# Fitting a minibinder to an AraC/XylS-type helix-turn-helix domain

This site mixes aliphatic and aromatic side chains with charged groups and exposed loop backbone. A binder has to cover the greasy surface while compensating the polar groups it takes away from water. The target is an HTH araC/xylS-type domain-containing protein from Puia dinghuensis.

Target sequence, possibly one domain of the protein: MLCCFIETNKPFLRQRYRIDELSRDVGIPSYQLSAFINTVLGCNFNDYINKMRVIHCEELMRQQDIDQFNIYGLAFECGFHNRNSFTVAFKKFTGYTPSFYLKLVRSSLCMEQAALTTLS

Starting minibinder, 71 residues: GRLSPRQSRRLLAALGSPAFHFVTRPGMPPEERDEAIRRVLRAILIFADREALREFLRARGEERFLDILDE

Computed backbone of the complex, before any changes:
């Protein structure tokens, strides 16, 4: 079975993870990785990494009993180095502020249950 | 240029599955999800070796997408 580096090592959790580090991690020149991400995913490297960070943050909110006072501590664990970058990225990729999203998750919404699909 | 077969396997091992997760979301309608994945696979073929992609899809049990290799 092929092992996915991103899913296994979660390098996006490192603060300031750069494309040259990904290049070293996978053995592909940075310009080819950048071209791949831009062409295949339609975004730049920073947006790609921030989306992965936000997805991980959403997962932790569902798995853990996170309260509103700990939300920015969670962002730090997900690789964000400040509150502004976390809030901007979170809103960009989810459409909600982190605080509002956490309220939705805590309601144990049927939307969350209906959103569970198996492509993974 | 196109990546070598070895580079293609490394690229797919690092970014293949995350690319699928990047373009999909939980609760996405199955038809919309599959179309998003097919767009990603066609774009991957711009960069990656055809046989490396075939191996990747088979190894993950995603044979339903193999038809894109015959386009």
């Amino acid at each position: 079975m092929l092992c996915c580096f991103i899913e296994t090592n979660k390098p996006f959790l490192r603060q300031r993870y750069r494309i040259d580090e990904l290049s070293r991690d996978v053995g592909i020149p940075s310009y080819q990785l950048s071209a791949f991400i831009n062409t295949v995913l339609g975004c730049n490297f920073n947006d790609y990494i921030n989306k992965m960070r936000v997805i991980h943050c959403e997962e932790l909110m569902r798995q853990q009993d996170i309260d509103q006072f700990n939300i920015y501590g969670l962002a730090f664990e997900c690789g964000f180095h400040n509150r502004n970058s976390f809030t901007v990225a979170f809103k960009k990729f989810t459409g909600y502020t982190p605080s509002f999203y956490l309220k939705l998750v805590r309601s144990s919404l049927c939307m969350e249950q209906a959103a569970l699909t198996t492509l993974s | 240029g196109r990546l070598s077969p070895r580079q293609s396997r490394r690229l797919l091992a690092a970014l293949g599955s995350p690319a699928f997760h990047f373009v999909t979301r939980p609760g996405m309608p199955p038809e919309e999800r599959d179309e998003a994945i097919r767009r990603v696979l066609r774009a991957i073929l711009i960069f990656a070796d055809r046989e490396a992609l075939r191996e990747f899809l088979r190894a993950r049990g995603e044979e339903r997408f193999l038809d894109i290799l015959d386009e």

All structures here are computed, and every change in binding is a prediction rather than a measurement. Each mutant is built on and compared with the reference, the best design so far. Target residues are labelled as such, and all others belong to the binder.

## The middle of helix 1

L11I+P18T outperforms the starting design in silico by a wide margin. Residue 11 keeps target F36 and trades target I28 for L33. T18 gives up proline's contacts with target C4 and E7, but reaches target M52 and hydrogen-bonds to target Y48. Either the repacking or the new bond could account for the gain, and both substitutions enter the reference.

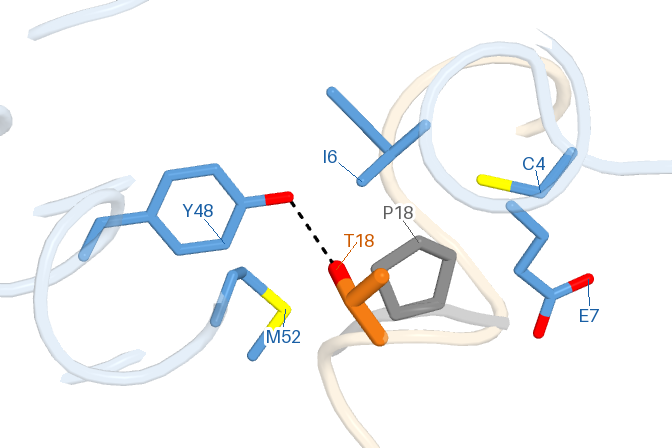
P18T beside target C4, I6, E7, Y48 and M52, with the old side chain gray, the new one orange and target residues blue. In every panel, a dashed line is a polar contact in that particular model; the text counts only contacts that most of the models share.

I11L+A14V underperforms heavily in silico. Leucine returns from target L33 to I28, and although V14 adds packing against target F5 and I6, it loses alanine's backbone hydrogen bond to target I6. L15 also parts from that residue. The branched valine may crowd this spot, but the reversion could equally be responsible.

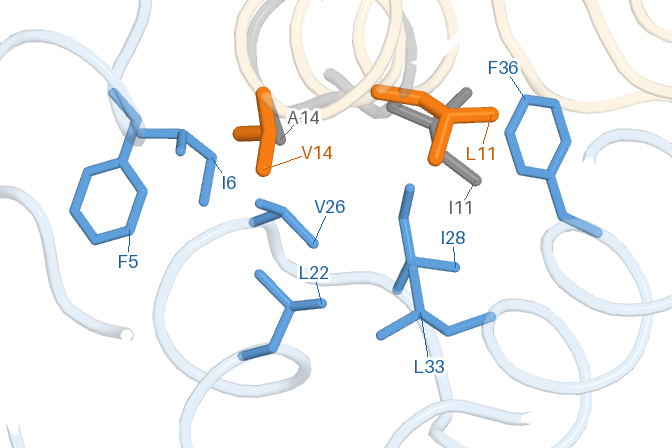
A14V and I11L among target F5, I6, V26, I28, L33 and F36.

With T18V+A59K, the mutant falls far below the reference. Valine matches threonine's shape and still touches target I6, Y48 and M52, but cannot hydrogen-bond to the tyrosine. K59 loses only a marginal contact with target L2, so the missing hydroxyl is the likelier cause, though it is not tested alone.

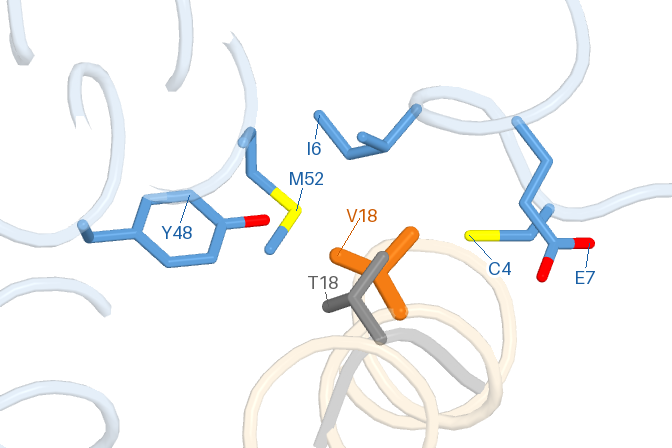
T18V with target I6, Y48 and M52.

L15P+T18V+F22S underperforms severely in silico. No reliable binding arrangement emerges, so the new contacts cannot be described. In the reference, L15 nestles among target I6, F36, I37 and Y48. Proline there plausibly disrupts the helix, while the other substitutions remove the hydroxyl at 18 and the ring at 22.

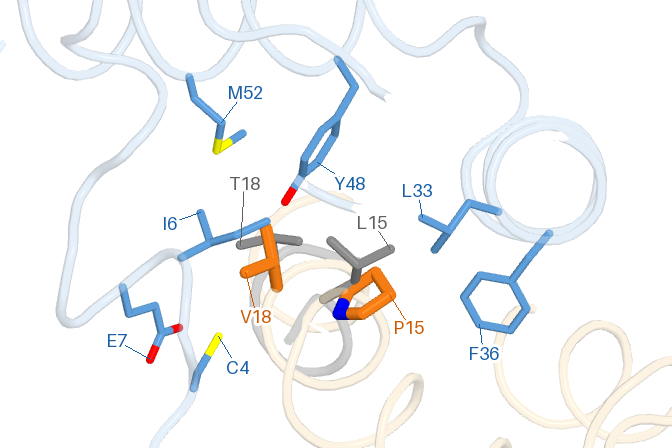
L15P and T18V with target I6, F36, Y48 and M52.

## Helix 1, its flanking loops and helix 2

L3T+R10W+F47W underperforms the reference in silico. Residue 3 lets go of target Q32, and residue 47 of target A35. W10 still rests on target I28 but lacks arginine's hydrogen bond to the backbone of target V26. Any of these losses could contribute.

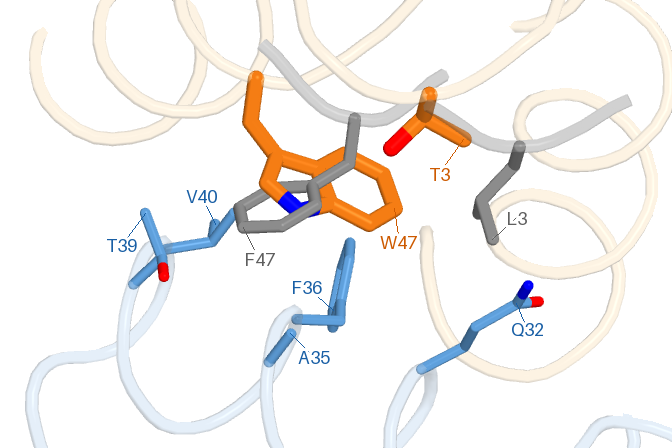
F47W and L3T near target Q32, A35, F36, T39 and V40.

F22V comes out about level with the reference. Phenylalanine touches target L41, C43, Y48, K51 and M52, with a backbone hydrogen bond to the lysine, whereas valine retains only target Y48. A new backbone bond from A14 to target F5 may compensate, or the ring may matter less than its contacts suggest. F22 stays.

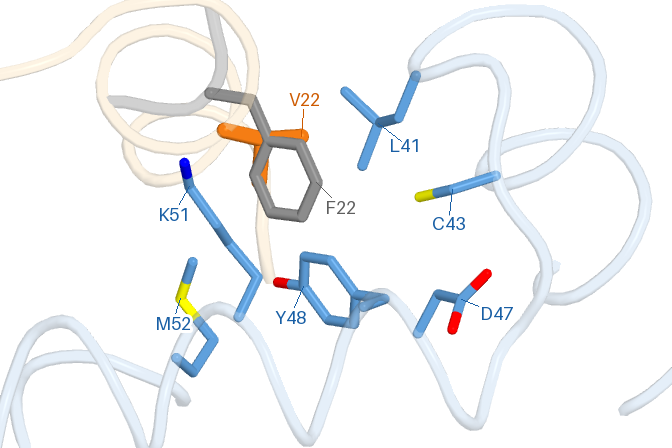
F22V facing target L41, C43, Y48, K51 and M52.

For Q7P+A13E+A14F, the result is underperformance in silico. P7 meets target F36, and F14 reaches into a hydrophobic group that includes target L22, L33 and I37. However, the binder shifts, and residues 13 and 14 lose their backbone bonds to target F5 and I6. The added packing apparently fails to repay that disruption.

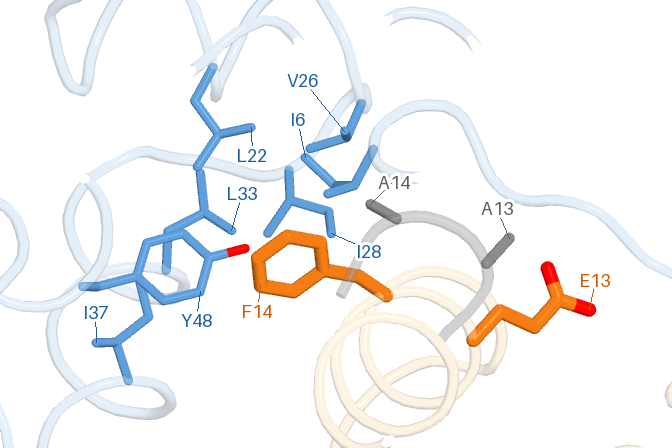
A14F and A13E with target I6, L22, I28, L33, I37 and Y48.

L15I+A43V makes no clear difference in silico. I15 keeps leucine's partners, target I6, F36, I37 and Y48, and V43 adds target T39 to the existing contact with target V40. These modest aliphatic changes seem tolerated, but neither is carried forward.

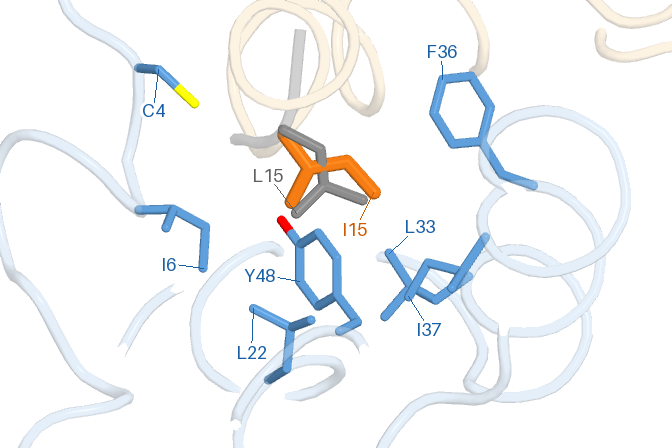
L15I among target I6, F36, I37 and Y48.

F47Y outperforms the reference in silico and replaces it. Either ring lies against target A35, F36 and T39, so the local contacts do not explain the gain. Elsewhere, S17 meets target E7, and R25 forms a salt bridge with target E58 while nearing the like charge of target K51. These indirect changes may contribute.

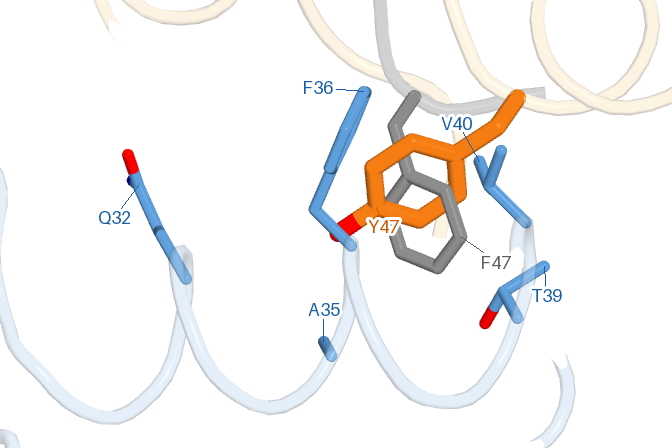
F47Y against target A35, F36, T39 and V40.

## The polar rim and neighbouring hydrophobic contacts

I11V+S17D+A59Y underperforms in silico. The shorter V11 no longer reaches target L33. Where serine touched target C4 and E7, D17 sets a negative charge beside that glutamate, and Y59 loses alanine's packing and backbone bond with target L2. Lost contacts and charge repulsion are both plausible causes.

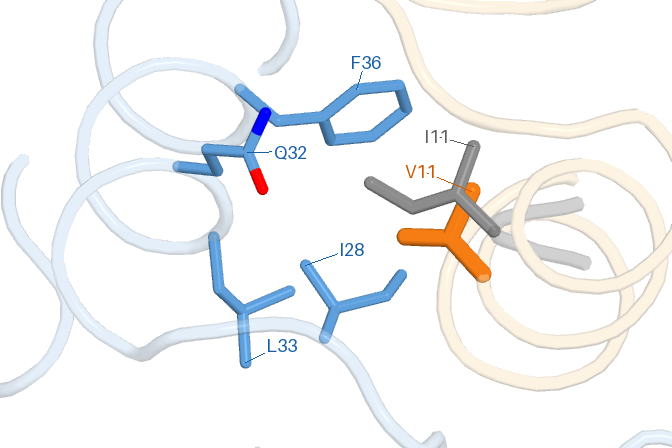
I11V beside target I28, Q32, L33 and F36.

Q7N+R25I also underperforms the reference. N7 turns a glancing contact with target Q32 into a hydrogen bond, but I25 gives up the salt bridge to target E58, and S17 and H21 stop packing against target E7. The losses along the rim appear to outweigh the new bond.

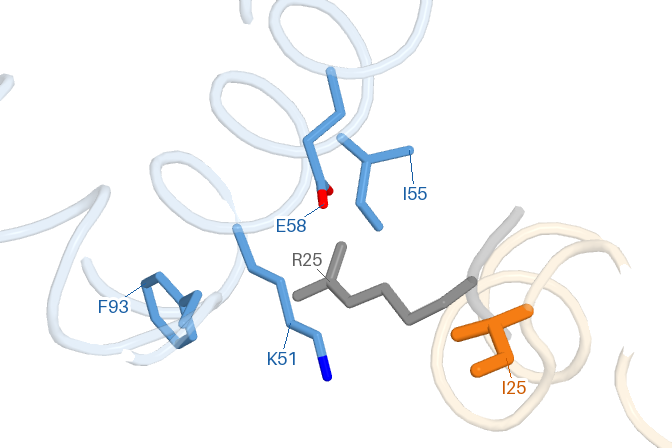
R25I with target K51, I55, E58 and F93.

On its own, Y47W underperforms in silico. Tryptophan covers the same target residues, A35, F36 and T39, while S17 separates from target C4 and E7. The larger ring may alter how the binder sits, although its own contacts reveal no defect.

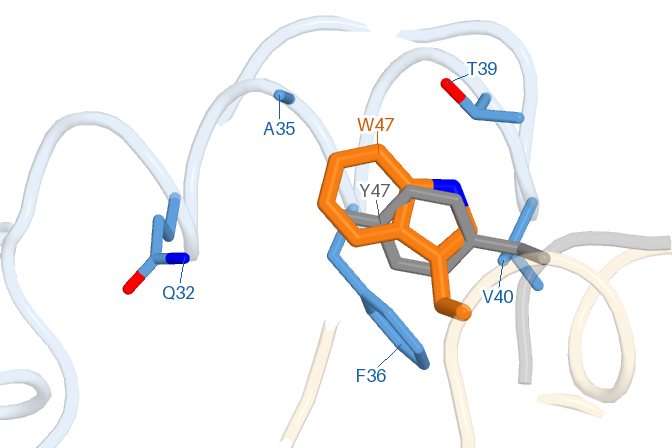
Y47W against target A35, F36, T39 and V40.

F22Y leaves the design behind the reference in silico. Tyrosine preserves all of phenylalanine's contacts, including the backbone bond to target K51, yet S17 again loses target C4 and E7. Since valine was tolerated here, the cost may come from accommodating an extra hydroxyl in a largely nonpolar pocket.

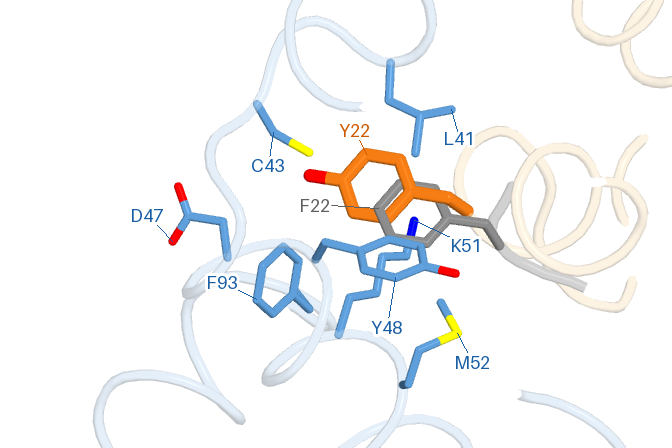
F22Y among target L41, C43, Y48, K51, M52 and F93.

The mutant L12Y+S17E+R25K underperforms in silico. Y12, like leucine, only grazes the target. E17 loses serine's contacts with target C4 and E7, perhaps through repulsion, and K25 keeps the positive charge without keeping the bridge to target E58. I11, L15 and T18 also lose some packing, so no single cause stands out.

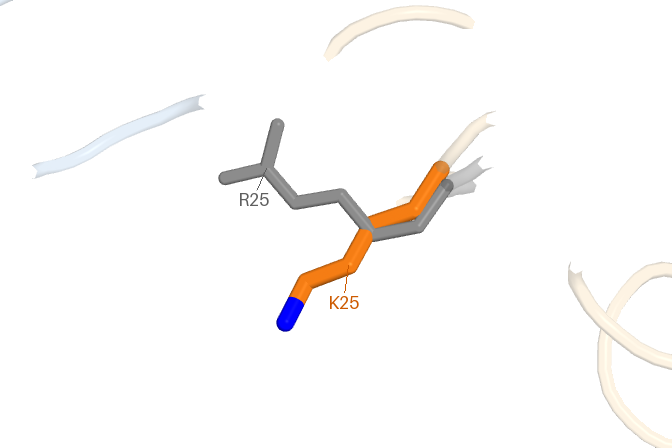
R25K, with the old binder laid onto the new pose and no target residue close enough to draw.

R10Q+G16Q underperforms by a large margin in silico. R10 was bonding to the backbone of target G27 and leaning on target I28, whereas Q10 touches only target V26. Q16 gains a bond to the backbone of target C3, but the binder shifts, costing S17 its contacts and T18 its packing against target Y48. Either the lost arginine or the new bulk at 16 could drive the movement.

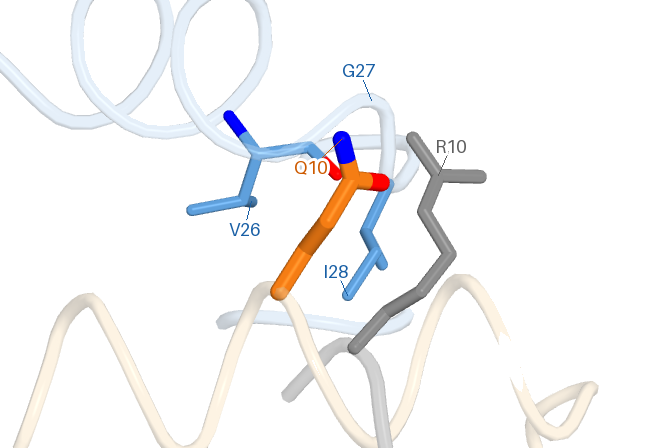
R10Q beside target V26, G27 and I28.

## The end of helix 1 and the face of helix 2

H21F+T24V+A43S outperforms the reference in silico, and all three substitutions are kept. Residue 21 exchanges a hydrogen bond with target E7 for packing against target M52, whose flexible thioether side chain suits an aromatic ring. Residue 24 has no lasting target contact before or after, and S43 stays against target V40. R60 also gains packing with target L2, and R25 is no longer close to target K51. F21 offers the most direct explanation, but its effect is not isolated.

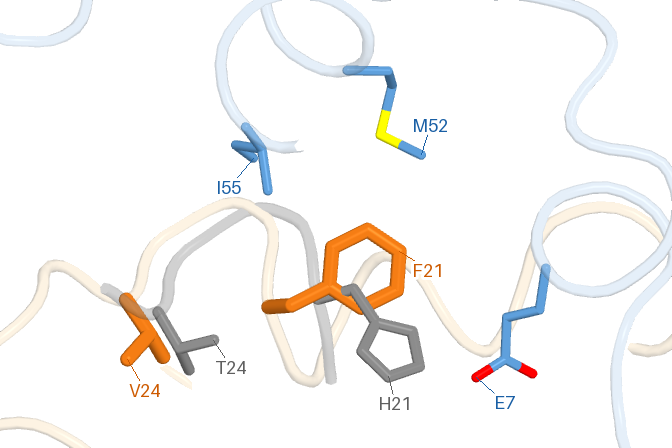
H21F and T24V with target E7, M52 and I55.

## The interface as a whole

The best design overall is L11I+P18T+H21F+T24V+A43S+F47Y, which far outperforms the start in silico.

Final sequence: GRLSPRQSRRILAALGSTAFFFVVRPGMPPEERDEAIRRVLRSILIYADREALREFLRARGEERFLDILDE

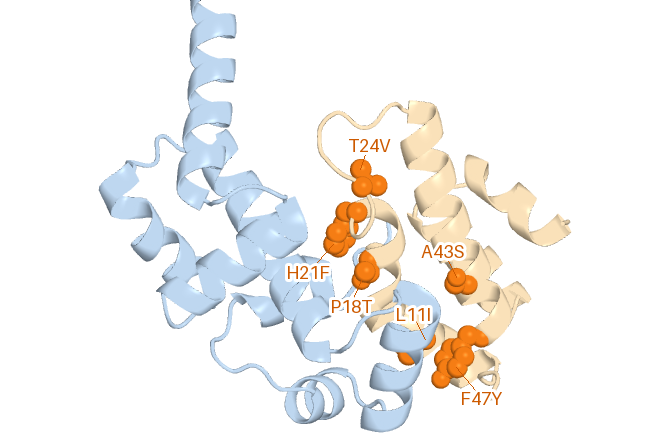
The final complex, with the target pale blue, the binder pale orange and side chains that differ from the start as orange spheres.

The predictions favor an aliphatic centre on helix 1: isoleucine at 11 against target I28, L33 and F36, and leucine or isoleucine at 15 against target I6, F36, I37 and Y48. Alanines at 13 and 14 seem to leave room for backbone pairing with target F5 and I6. On helix 2, I44 covers target F36 and V40, and single substitutions support tyrosine at 47 over phenylalanine or tryptophan. Position 22 accepts phenylalanine or valine, beside F21 on target M52.

Around this centre, the favored designs hold specific polar links: R10 to the target backbone near G27, T18 to target Y48, and R25 to target E58. The predictions argue against bulk at 14, proline at 15, tyrosine at 22, and an acidic residue at 17 beside target E7. Outside positions 22 and 47, these preferences are inferred from modelled contacts and combined substitutions, and are correspondingly less certain.